# Side-chain substitutions in an antibody against glutaredoxin

The surface this antibody covered on glutaredoxin, a small redox protein from Pseudomonadota, centered on a loop of serine, proline, leucine and cysteine running into a helix. Neighboring loops and helices surrounded it with aromatic, aliphatic and positively charged side chains.

Target sequence: MKSVEIYTSPLCGFCHAAKRLLKQKGVEFSEVNVLTNPGRKQEMIQRANGGYTVPQIFIGETHVGGCDELYALEQAGKLDPLLAA

Starting antibody Fv: VH: QVQLVQSGAEVKKPGASVKVSCKASGYTFTEYDMHWVRQAPGQGLEWMGYINADNGATKYHQNFKDRVTMTRDTSISTAYMELSRLRSDDTAVYYCARLEVAHTPSYIFMYWGQGTTVTVSS VL: DIVMSQSPSSLSASVGDRVTITCKSSQSLYNSFIGIYELAWYQQKPGKSPKLLIYWADIRVSGVPDRFSGSGSGTDFTLTISSLQPEDFATYYCQQTLPNGTFGQGTKLEIK

Here is the predicted structure of the unmutated complex.
């Protein structure tokens, strides 16, 4: 099972929607709150190749992007294969 | 810490214009929209519009779109709201405000300037 | 625009009292994509800017005391202060947080 990491902020609606999809898939994920961990925001931006908005989602070594990208993978039937170890 | 510091109080006559500034610090200015909200004496809060600090794109509430201009100067991390053709019912405290999350459709105002009182009287 | 109506418009209470303020919207505030209600509560003291207390109807902002709680669904929402403290005397506003962000007219909470 590939590791899933999501960068979030507390008031982020798209973060909440992304987490709902991951929970519906039965996926364990780690959450990095960039409001309470300021140094982790710079980490996110570097890993996201300049992306500074939340959410940012990583499945294994793959940078998926944000909420729209995660839902696009699901809609295309590509999210389940990406999650599989 | 995020801080939003606004320009001082203004007294104007009907028909004039006012330009309120909002200087931001404690975050990367271009990453977040700047919103403007006003409050007439003894009244509730009224959203006026926002500006995208990066590209300067604006969205104005229909009640203000013919009279409001929002601008910014990224070199000094400052947003501006200018309201023209002032009338007495424009007397209010004008706030700049920022969301916690960049570029989101949910208008939840986490950070507020201290407010700028604009008085319009003959 | 979505109309937001608060009740009561003013309220007198004593330190230690339980206080309930209600807010009604002219249409449902449910966001089915996110699965939350687009409603926030703010506190404003005289001469000060508003302070966000609660978002998504029932989520308390970090650092806001536990005595503040939000509840409700659909069009009907409530802010409760379980045991009033001296610093809680202020005006409270609800807000629908969809675009254009309409605020209620406020509820002034005064010391009895």
């Amino acid at each position: 099972m590939k590791s899933v990491e999501i960068y979030t902020s507390p008031l982020c609606g798209f973060c909440h929607a992304a987490k709902r999809l991951l929970k519906q898939k039965g996926v364990e994920f780690s959450e990095v709150n960039v409001l309470t961990n300021p140094g982790r925001k710079q980490e996110m931006i570097q890993r996201a190749n300049g992306g500074y908005t939340v959410p940012q989602i990583f499945i294994g070594e793959t940078h998926v992007g944000g909420c729209d990208e995660l839902y696009a993978l699901e809609q295309a039937g590509k999210l389940d294969p990406l999650l599989a170890a | 810490q995020v801080q939003l510091v606004q320009s001082g109080a203004e007294v104007k006559k009907p028909g004039a214009s006012v330009k309120v500034s909002c200087k931001a610090s404690g975050y990367t200015f271009t990453e977040y929209d700047m919103h403007w909200v006003r409050q007439a004496p003894g009244q509730g809060l009224e959203w006026m519009g926002y500006i995208n600090a990066d590209n300067g794109a604006t969205k104005y509430h229909q009640n203000f779109k013919d009279r409001v201009t929002m601008t910014r100067d990224t070199s000094i991390s400052t947003a501006y709201m200018e309201l023209s053709r002032l009338r007495s019912d424009d007397t209010a405290v004008y706030y700049c405000a920022r969301l916690e999350v960049a570029h989101t459709p949910s208008y939840i105002f986490m950070y507020w300037g201290q407010g700028t009182t604009v008085t319009v009287s003959s | 625009d979505i109309v937001m109506s608060q009740s009561p418009s003013s309220l007198s209470a004593s330190v230690g009292d339980r206080v309930t303020i209600t807010c009604k919207s002219s249409q449902s505030l449910y966001n089915s994509f996110i699965g939350i209600y687009e409603l926030a509560w703010y506190q404003q003291k005289p001469g000060k800017s508003p302070k966000l207390l609660i978002y998504w109807a029932d989520i308390r902002v970090s650092g806001v005391p536990d005595r503040f709680s939000g509840s409700g669904s659909g069009t009907d929402f409530t802010l409760t202060i379980s045991s009033l403290q001296p610093e809680d005397f202020a005006t409270y506003y609800c807000q629908q947080t969809l675009p254009n962000g309409t605020f209620g007219q406020g509820t002034k909470l005064e010391i009895k």

All structures and binding effects described here were computed, and none was measured in a laboratory. HC and LC mark the antibody's heavy and light chains, each numbered sequentially.

In the starting model, the third HC binding loop, CDR-H3, spanned target Leu11, Cys12, Phe14 and Tyr52. The first LC loop, CDR-L1, lay along the target helix from Gly13 to Arg20. Each round modified the running best, initially this design, and its substitutions were carried forward only where noted.

## Round 1: HC V101D and LC I59T

With HC V101D and LC I59T, predicted association with the target deteriorated sharply. HC Val101 had rested against target Cys12, while LC Ile59 had no lasting contact. The variant could not be placed reliably on the target. Burying a charged aspartate is a plausible cause, although the two substitutions were not separated.

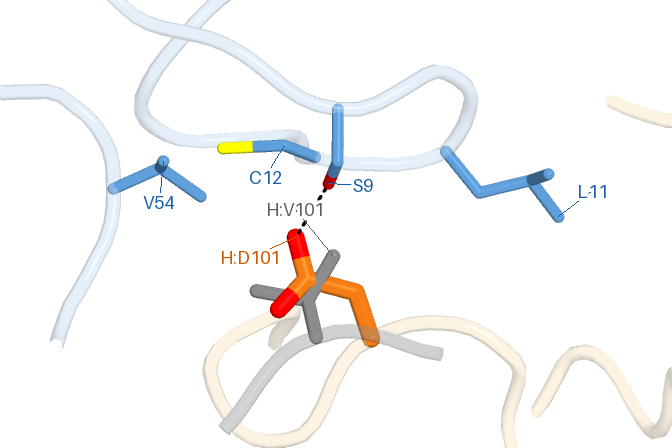
HC V101D near target Ser9, Leu11, Cys12 and Val54, with the old side chain gray, the new one orange and target residues blue. Here and below, any dashes link polar atoms that lie close in one sampled model; the text counts only contacts that most of the models share.

## Round 2: HC A102L and LC Y55F

The binder with HC A102L and LC Y55F was predicted to fall far short of the running best. HC Ala102 had grazed target Tyr52 and Thr53, while LC Tyr55 had touched target Leu11 and hydrogen-bonded to the Pro10 backbone. No dependable complex emerged. Leucine's bulk, the missing hydroxyl or both may have been responsible.

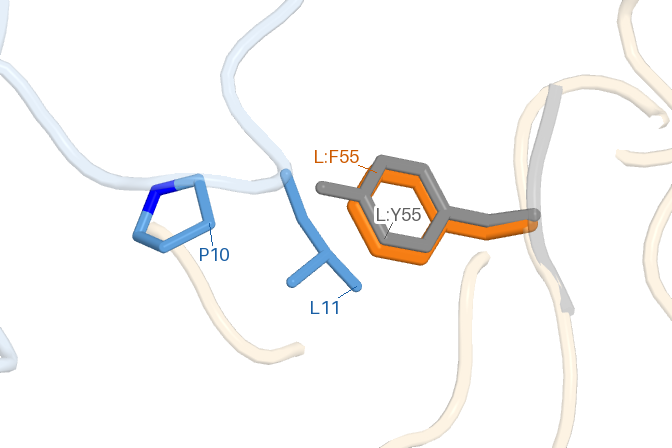
LC Y55F, overlaid on the earlier design's pose, beside target Pro10 and Leu11.

## Round 3: HC E31Y

With HC E31Y, the binder was predicted to grip the target better, and it became the running best. The glutamate had formed a salt bridge with target Lys41 and leaned on Tyr52. Tyrosine gave up the bridge but kept the Tyr52 contact. Packing between aromatic rings may have been worth more than the charge pair, since water competes strongly for exposed charges.

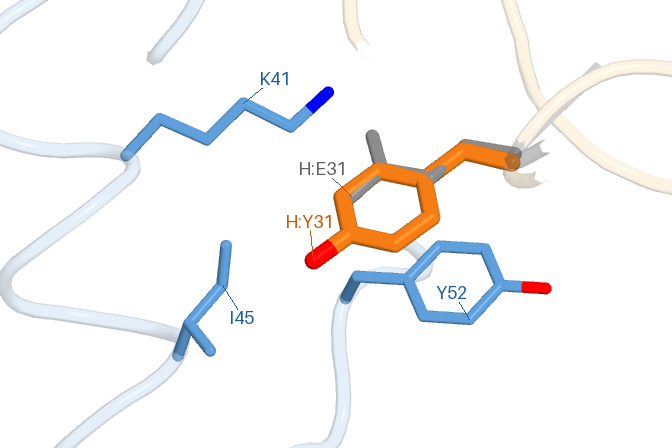
HC E31Y with target Lys41, Ile45 and Tyr52.

## Round 4: LC I34P and LC Y55N

Against LC I34P and LC Y55N, the running best held a large advantage in predicted binding. LC Ile34 had covered target Gly13 and His16, its backbone hydrogen-bonding to Arg20, and LC Tyr55 had met target Leu11. The variant's placement was uncertain. Proline may have distorted the loop, and the small, polar asparagine may have been a poor partner for leucine.

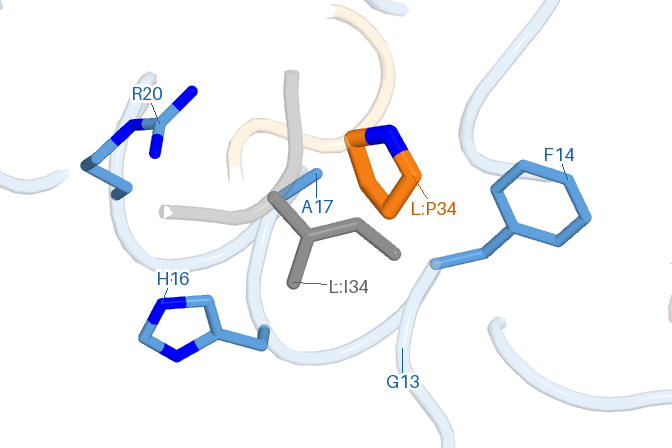
LC I34P with target Gly13, Phe14, His16, Ala17 and Arg20.

## Round 5: LC I34F and LC I36L

Following LC I34F and LC I36L, the binder was expected to bind more tightly, and both were kept. LC Phe34 lay against target Gly13 and Phe14, where isoleucine had met Gly13 and His16, and its backbone now hydrogen-bonded to His16 as well as Arg20. LC Leu36, like its predecessor, only brushed target His16.

Elsewhere, HC Glu100 gained a hydrogen bond to the target Leu11 backbone, HC Val101 reached that same leucine, and LC Tyr55 met target Pro10, while LC Trp56 left target His16. The new ring may have helped reseat the interface, but the credit belongs to the pair.

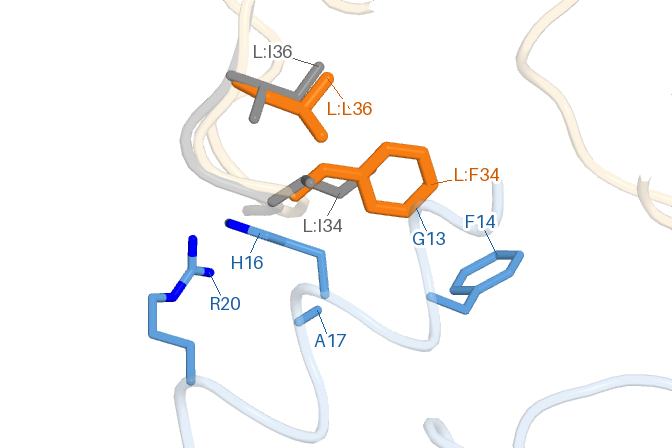
LC I34F and LC I36L with target Gly13, Phe14, His16, Ala17 and Arg20.

## Round 6: HC Y31L and LC F33W

HC Y31L with LC F33W was predicted to strongly disfavor complex formation. HC Tyr31 had contacted target Tyr52, and LC Phe33 had nestled among target Phe14, Ala17, Cys67 and Tyr71. The variant had no convincing bound arrangement. Tryptophan may have been too large for that niche, and losing the HC ring may have added to the cost.

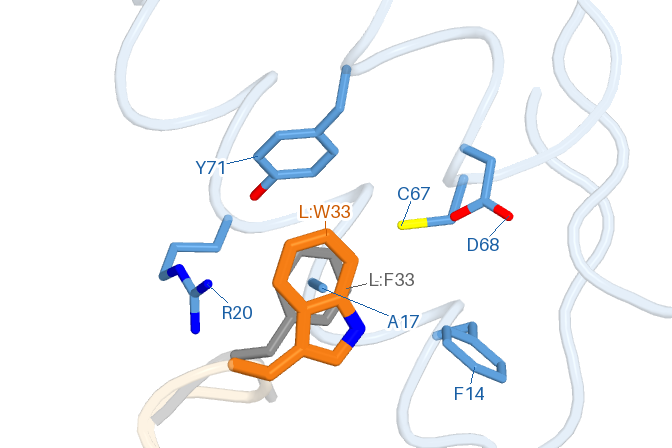
LC F33W among target Phe14, Ala17, Arg20, Cys67, Asp68 and Tyr71.

## Round 7: HC P105I

With HC P105I, modelled association weakened. Proline had sat against target Phe14, whereas isoleucine found no stable contact. Hydrophobicity alone was apparently insufficient, perhaps because proline's ring also held the loop in shape.

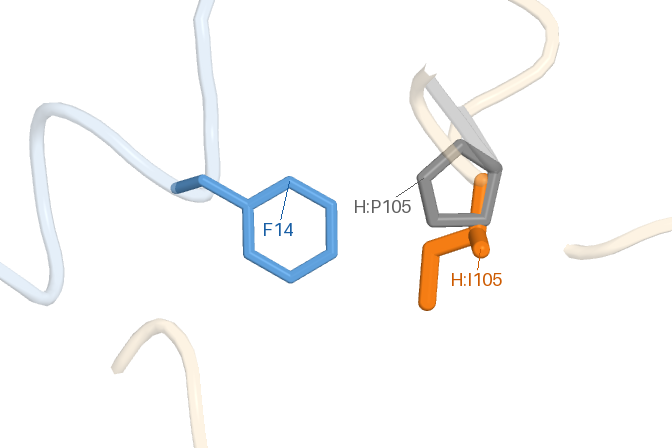
HC P105I beside target Phe14.

## Round 8: LC V61L and LC T97N

The binder with LC V61L and LC T97N was predicted to outbind the running best, and replaced it. Neither original residue had touched the target consistently. LC Leu61 now just reached target Leu11, while LC Asn97 still had no firm contact. HC Glu100 lost its bond to the target Leu11 backbone, HC Met110 lost contact with that leucine, and LC Trp56 left target Cys12. These contacts did not explain the gain.

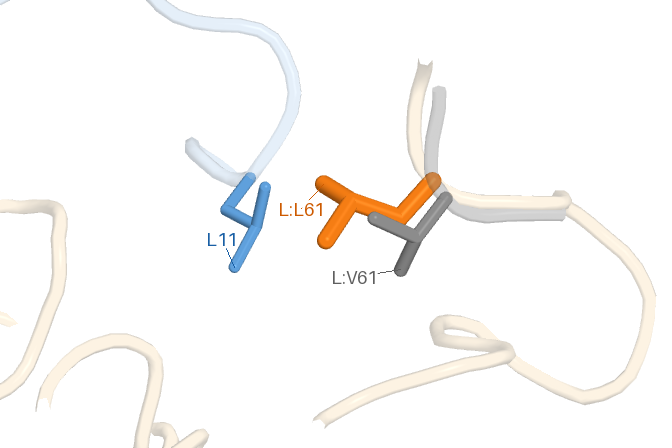
LC V61L beside target Leu11.

## Round 9: HC H103G

With HC H103G, the binder's computed grip loosened. Histidine had both pressed against target Tyr52 and hydrogen-bonded to it, while glycine only skimmed target Phe14. Losing those interactions probably mattered, and glycine may also have made the loop more flexible.

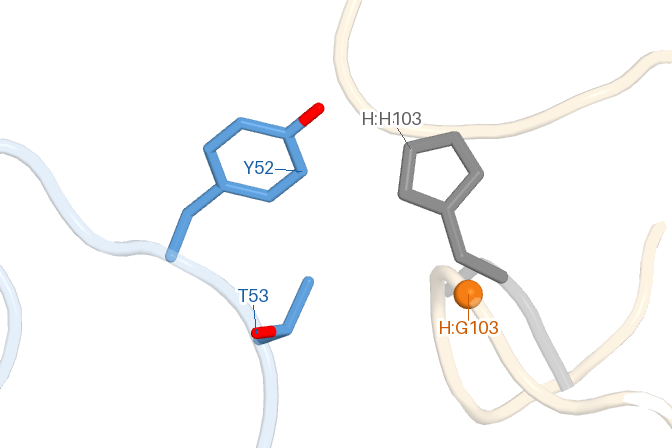
HC H103G with target Tyr52 and Thr53.

## Round 10: HC M110L and LC Y55W

Comparing HC M110L plus LC Y55W with the running best gave the latter a wide lead in predicted binding. HC Met110 had packed against target Leu35, which the shorter leucine scarcely reached. LC Trp55 kept tyrosine's contacts with target Pro10 and Leu11. Nearby, LC Trp56 gained target Cys12 and His16, while LC Leu36 lost that histidine. Reduced reach or crowding may have contributed, though neither clearly explained so large a drop.

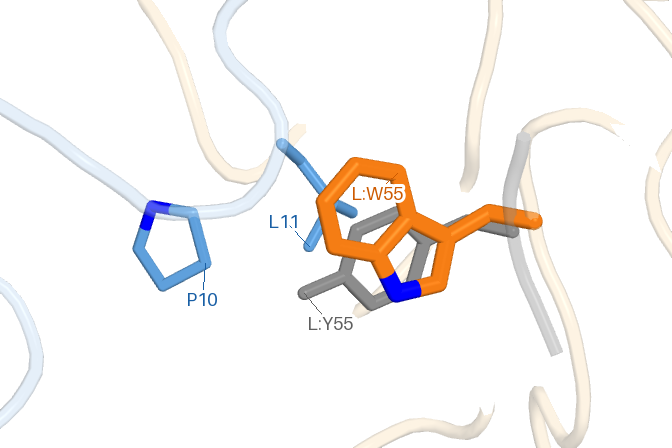
LC Y55W with target Pro10 and Leu11.

## Round 11: HC Y31V and LC F33I

Following HC Y31V and LC F33I, the binder was expected to bind far less tightly. The rings facing target Tyr52 and the niche around target Phe14 both gave way to smaller, branched side chains, and no trustworthy binding geometry remained. As in round 6, shape seemed to matter beyond hydrophobicity, though either position could have been responsible.

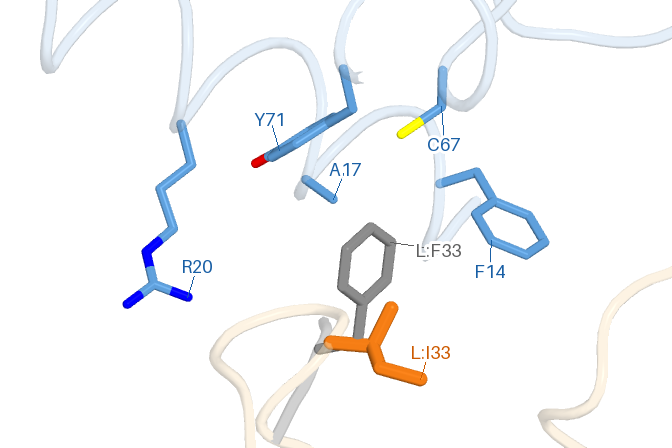
LC F33I among target Phe14, Ala17, Arg20, Cys67 and Tyr71.

## Round 12: HC V101T

HC V101T was computed to disfavor complex formation. Valine had contacted target Leu11 and Cys12. Threonine kept Cys12 and hydrogen-bonded to target Ser9, but lost Leu11. HC Glu100 regained its bond to the target Leu11 backbone, and LC Trp56 regained target Cys12 and His16. Because threonine is close to valine in shape, the result suggested that this spot preferred a methyl group to a hydroxyl, even one with a bonding partner.

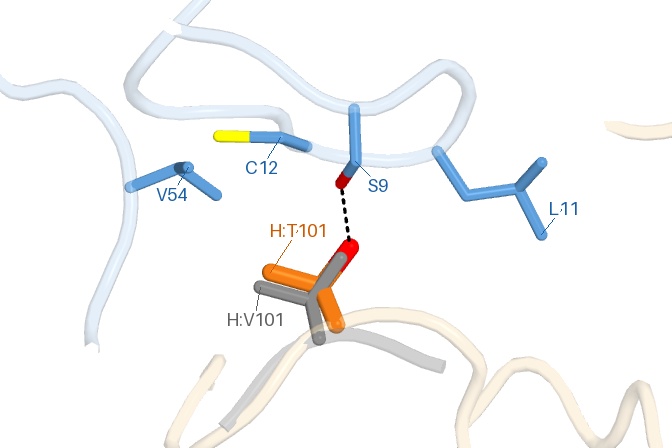
HC V101T with target Ser9, Leu11, Cys12 and Val54.

## Round 13: HC A102T and LC F34M

With HC A102T and LC F34M, predicted association declined steeply. HC Thr102 added target Thr53 to alanine's contact with Tyr52, and LC Met34 preserved phenylalanine's contacts. HC Glu100 and LC Trp56 made the same gains as in round 12, but HC His103 stopped packing against target Tyr52. Threonine may have disturbed its neighbor, or methionine may have fitted less snugly. The contacts left the size of the loss unexplained.

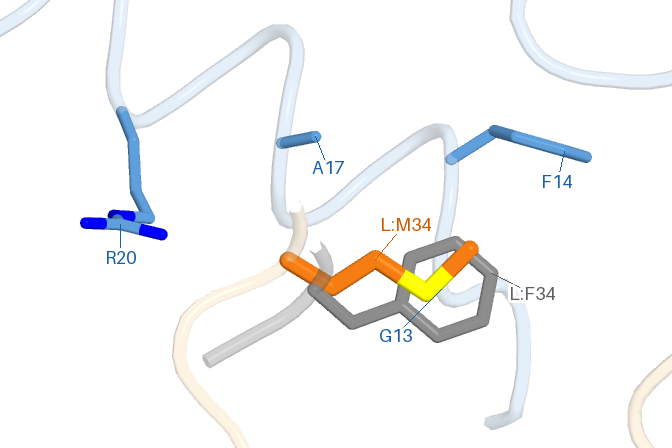
LC F34M with target Gly13, Phe14, Ala17 and Arg20.

## Round 14: HC Y31M and HC E100M

The binder with HC Y31M and HC E100M greatly underperformed the running best in predicted binding. HC Tyr31 had met target Tyr52, while HC Glu100 had hydrogen-bonded to target Ser9 and lain against Leu11 and Leu35. The variant's bound position was unresolved. Methionine offers neither a ring nor a strong hydrogen-bond acceptor, so either loss could have mattered.

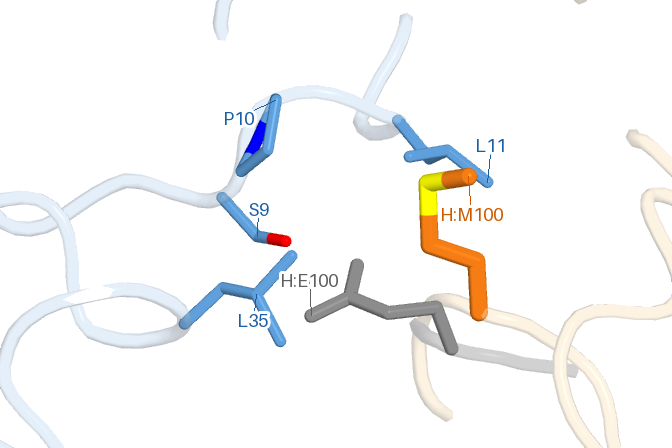
HC E100M, overlaid on the earlier design's pose, with target Ser9, Pro10, Leu11 and Leu35.

## Round 15: LC F33N

With LC F33N, the binder was predicted to grip the target far worse. Asparagine retained the backbone hydrogen bond to target Arg20 but lost the packing against Phe14, Ala17, Cys67 and Tyr71. LC Phe34 also lost its bond to that arginine. A bond from LC Tyr55 to the target Pro10 backbone and contact between LC Trp56 and target Cys12 did not compensate. This lone substitution was the clearest sign that the niche needed nonpolar filling.

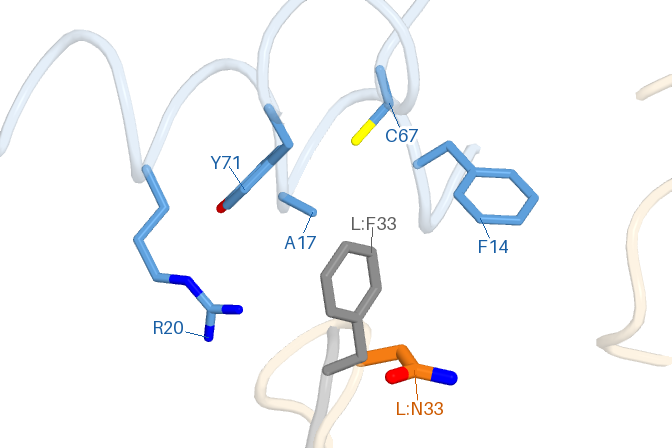
LC F33N among target Phe14, Ala17, Arg20, Cys67 and Tyr71.

## Round 16: HC Y32F

Between HC Y32F and the running best, the predicted binding advantage went to the running best. Tyrosine had hydrogen-bonded to target Lys41, which phenylalanine hardly touched. HC Glu100 regained its bond to the target Leu11 backbone and LC Trp56 returned to target Cys12, but the missing hydroxyl apparently counted for more.

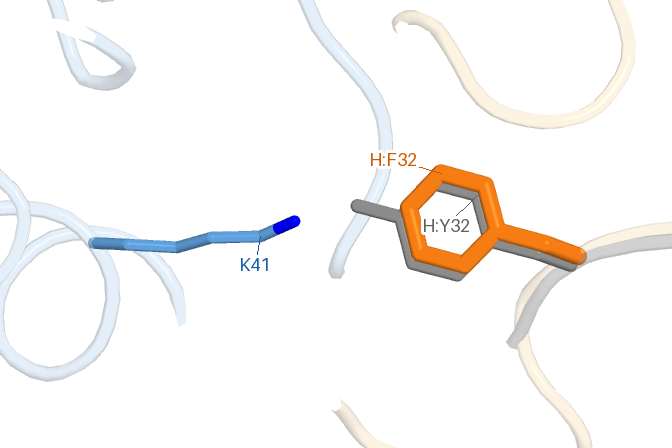
HC Y32F beside target Lys41.

## The final design

The best design overall came from round 8 and carried HC E31Y with LC I34F, I36L, V61L and T97N. Its interface was modelled with confidence, and its predicted binding was far better than the starting design's.

Final sequence: VH: QVQLVQSGAEVKKPGASVKVSCKASGYTFTYYDMHWVRQAPGQGLEWMGYINADNGATKYHQNFKDRVTMTRDTSISTAYMELSRLRSDDTAVYYCARLEVAHTPSYIFMYWGQGTTVTVSS VL: DIVMSQSPSSLSASVGDRVTITCKSSQSLYNSFFGLYELAWYQQKPGKSPKLLIYWADIRLSGVPDRFSGSGSGTDFTLTISSLQPEDFATYYCQQNLPNGTFGQGTKLEIK

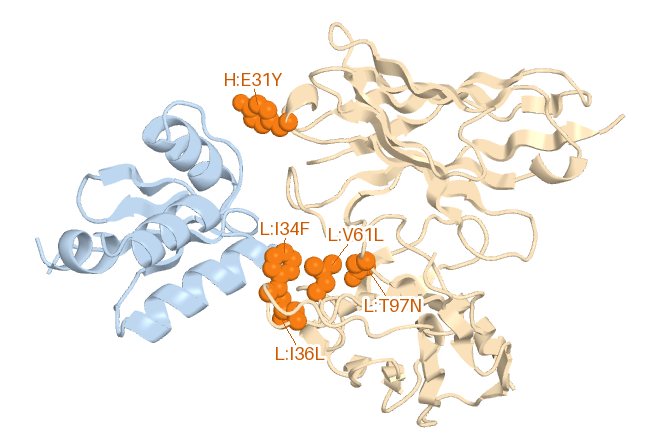
The whole final complex, with the target pale blue, the binder pale orange and side chains that differ from the start as orange spheres.

## What this target wants from a binder

Along the target helix, the predictions favored phenylalanine at LC 33, filling the niche formed by target Phe14, Ala17, Cys67 and Tyr71. Beside it they favored LC Phe34 together with LC Leu36, with the loop's backbone bonding to target His16 and Arg20. HC Pro105 also suited target Phe14.

Around target Leu11 and Cys12, they favored a compact, nonpolar HC Val101. HC Glu100, HC Met110 and LC Tyr55 completed that region, although each was changed only alongside another residue. LC Leu61 and LC Asn97 helped as a pair, for unclear reasons. At target Tyr52 and Lys41, the preference was for rings that could pack or hydrogen-bond: HC Tyr31, Tyr32 and His103.

The predictions argued against polar side chains at HC 101 or LC 33, against replacing HC Pro105, and against stripping the hydrogen-bonding groups from HC 32 or HC 103. Extra contacts alone were a poor guide, since several variants gained them while their predicted binding fell.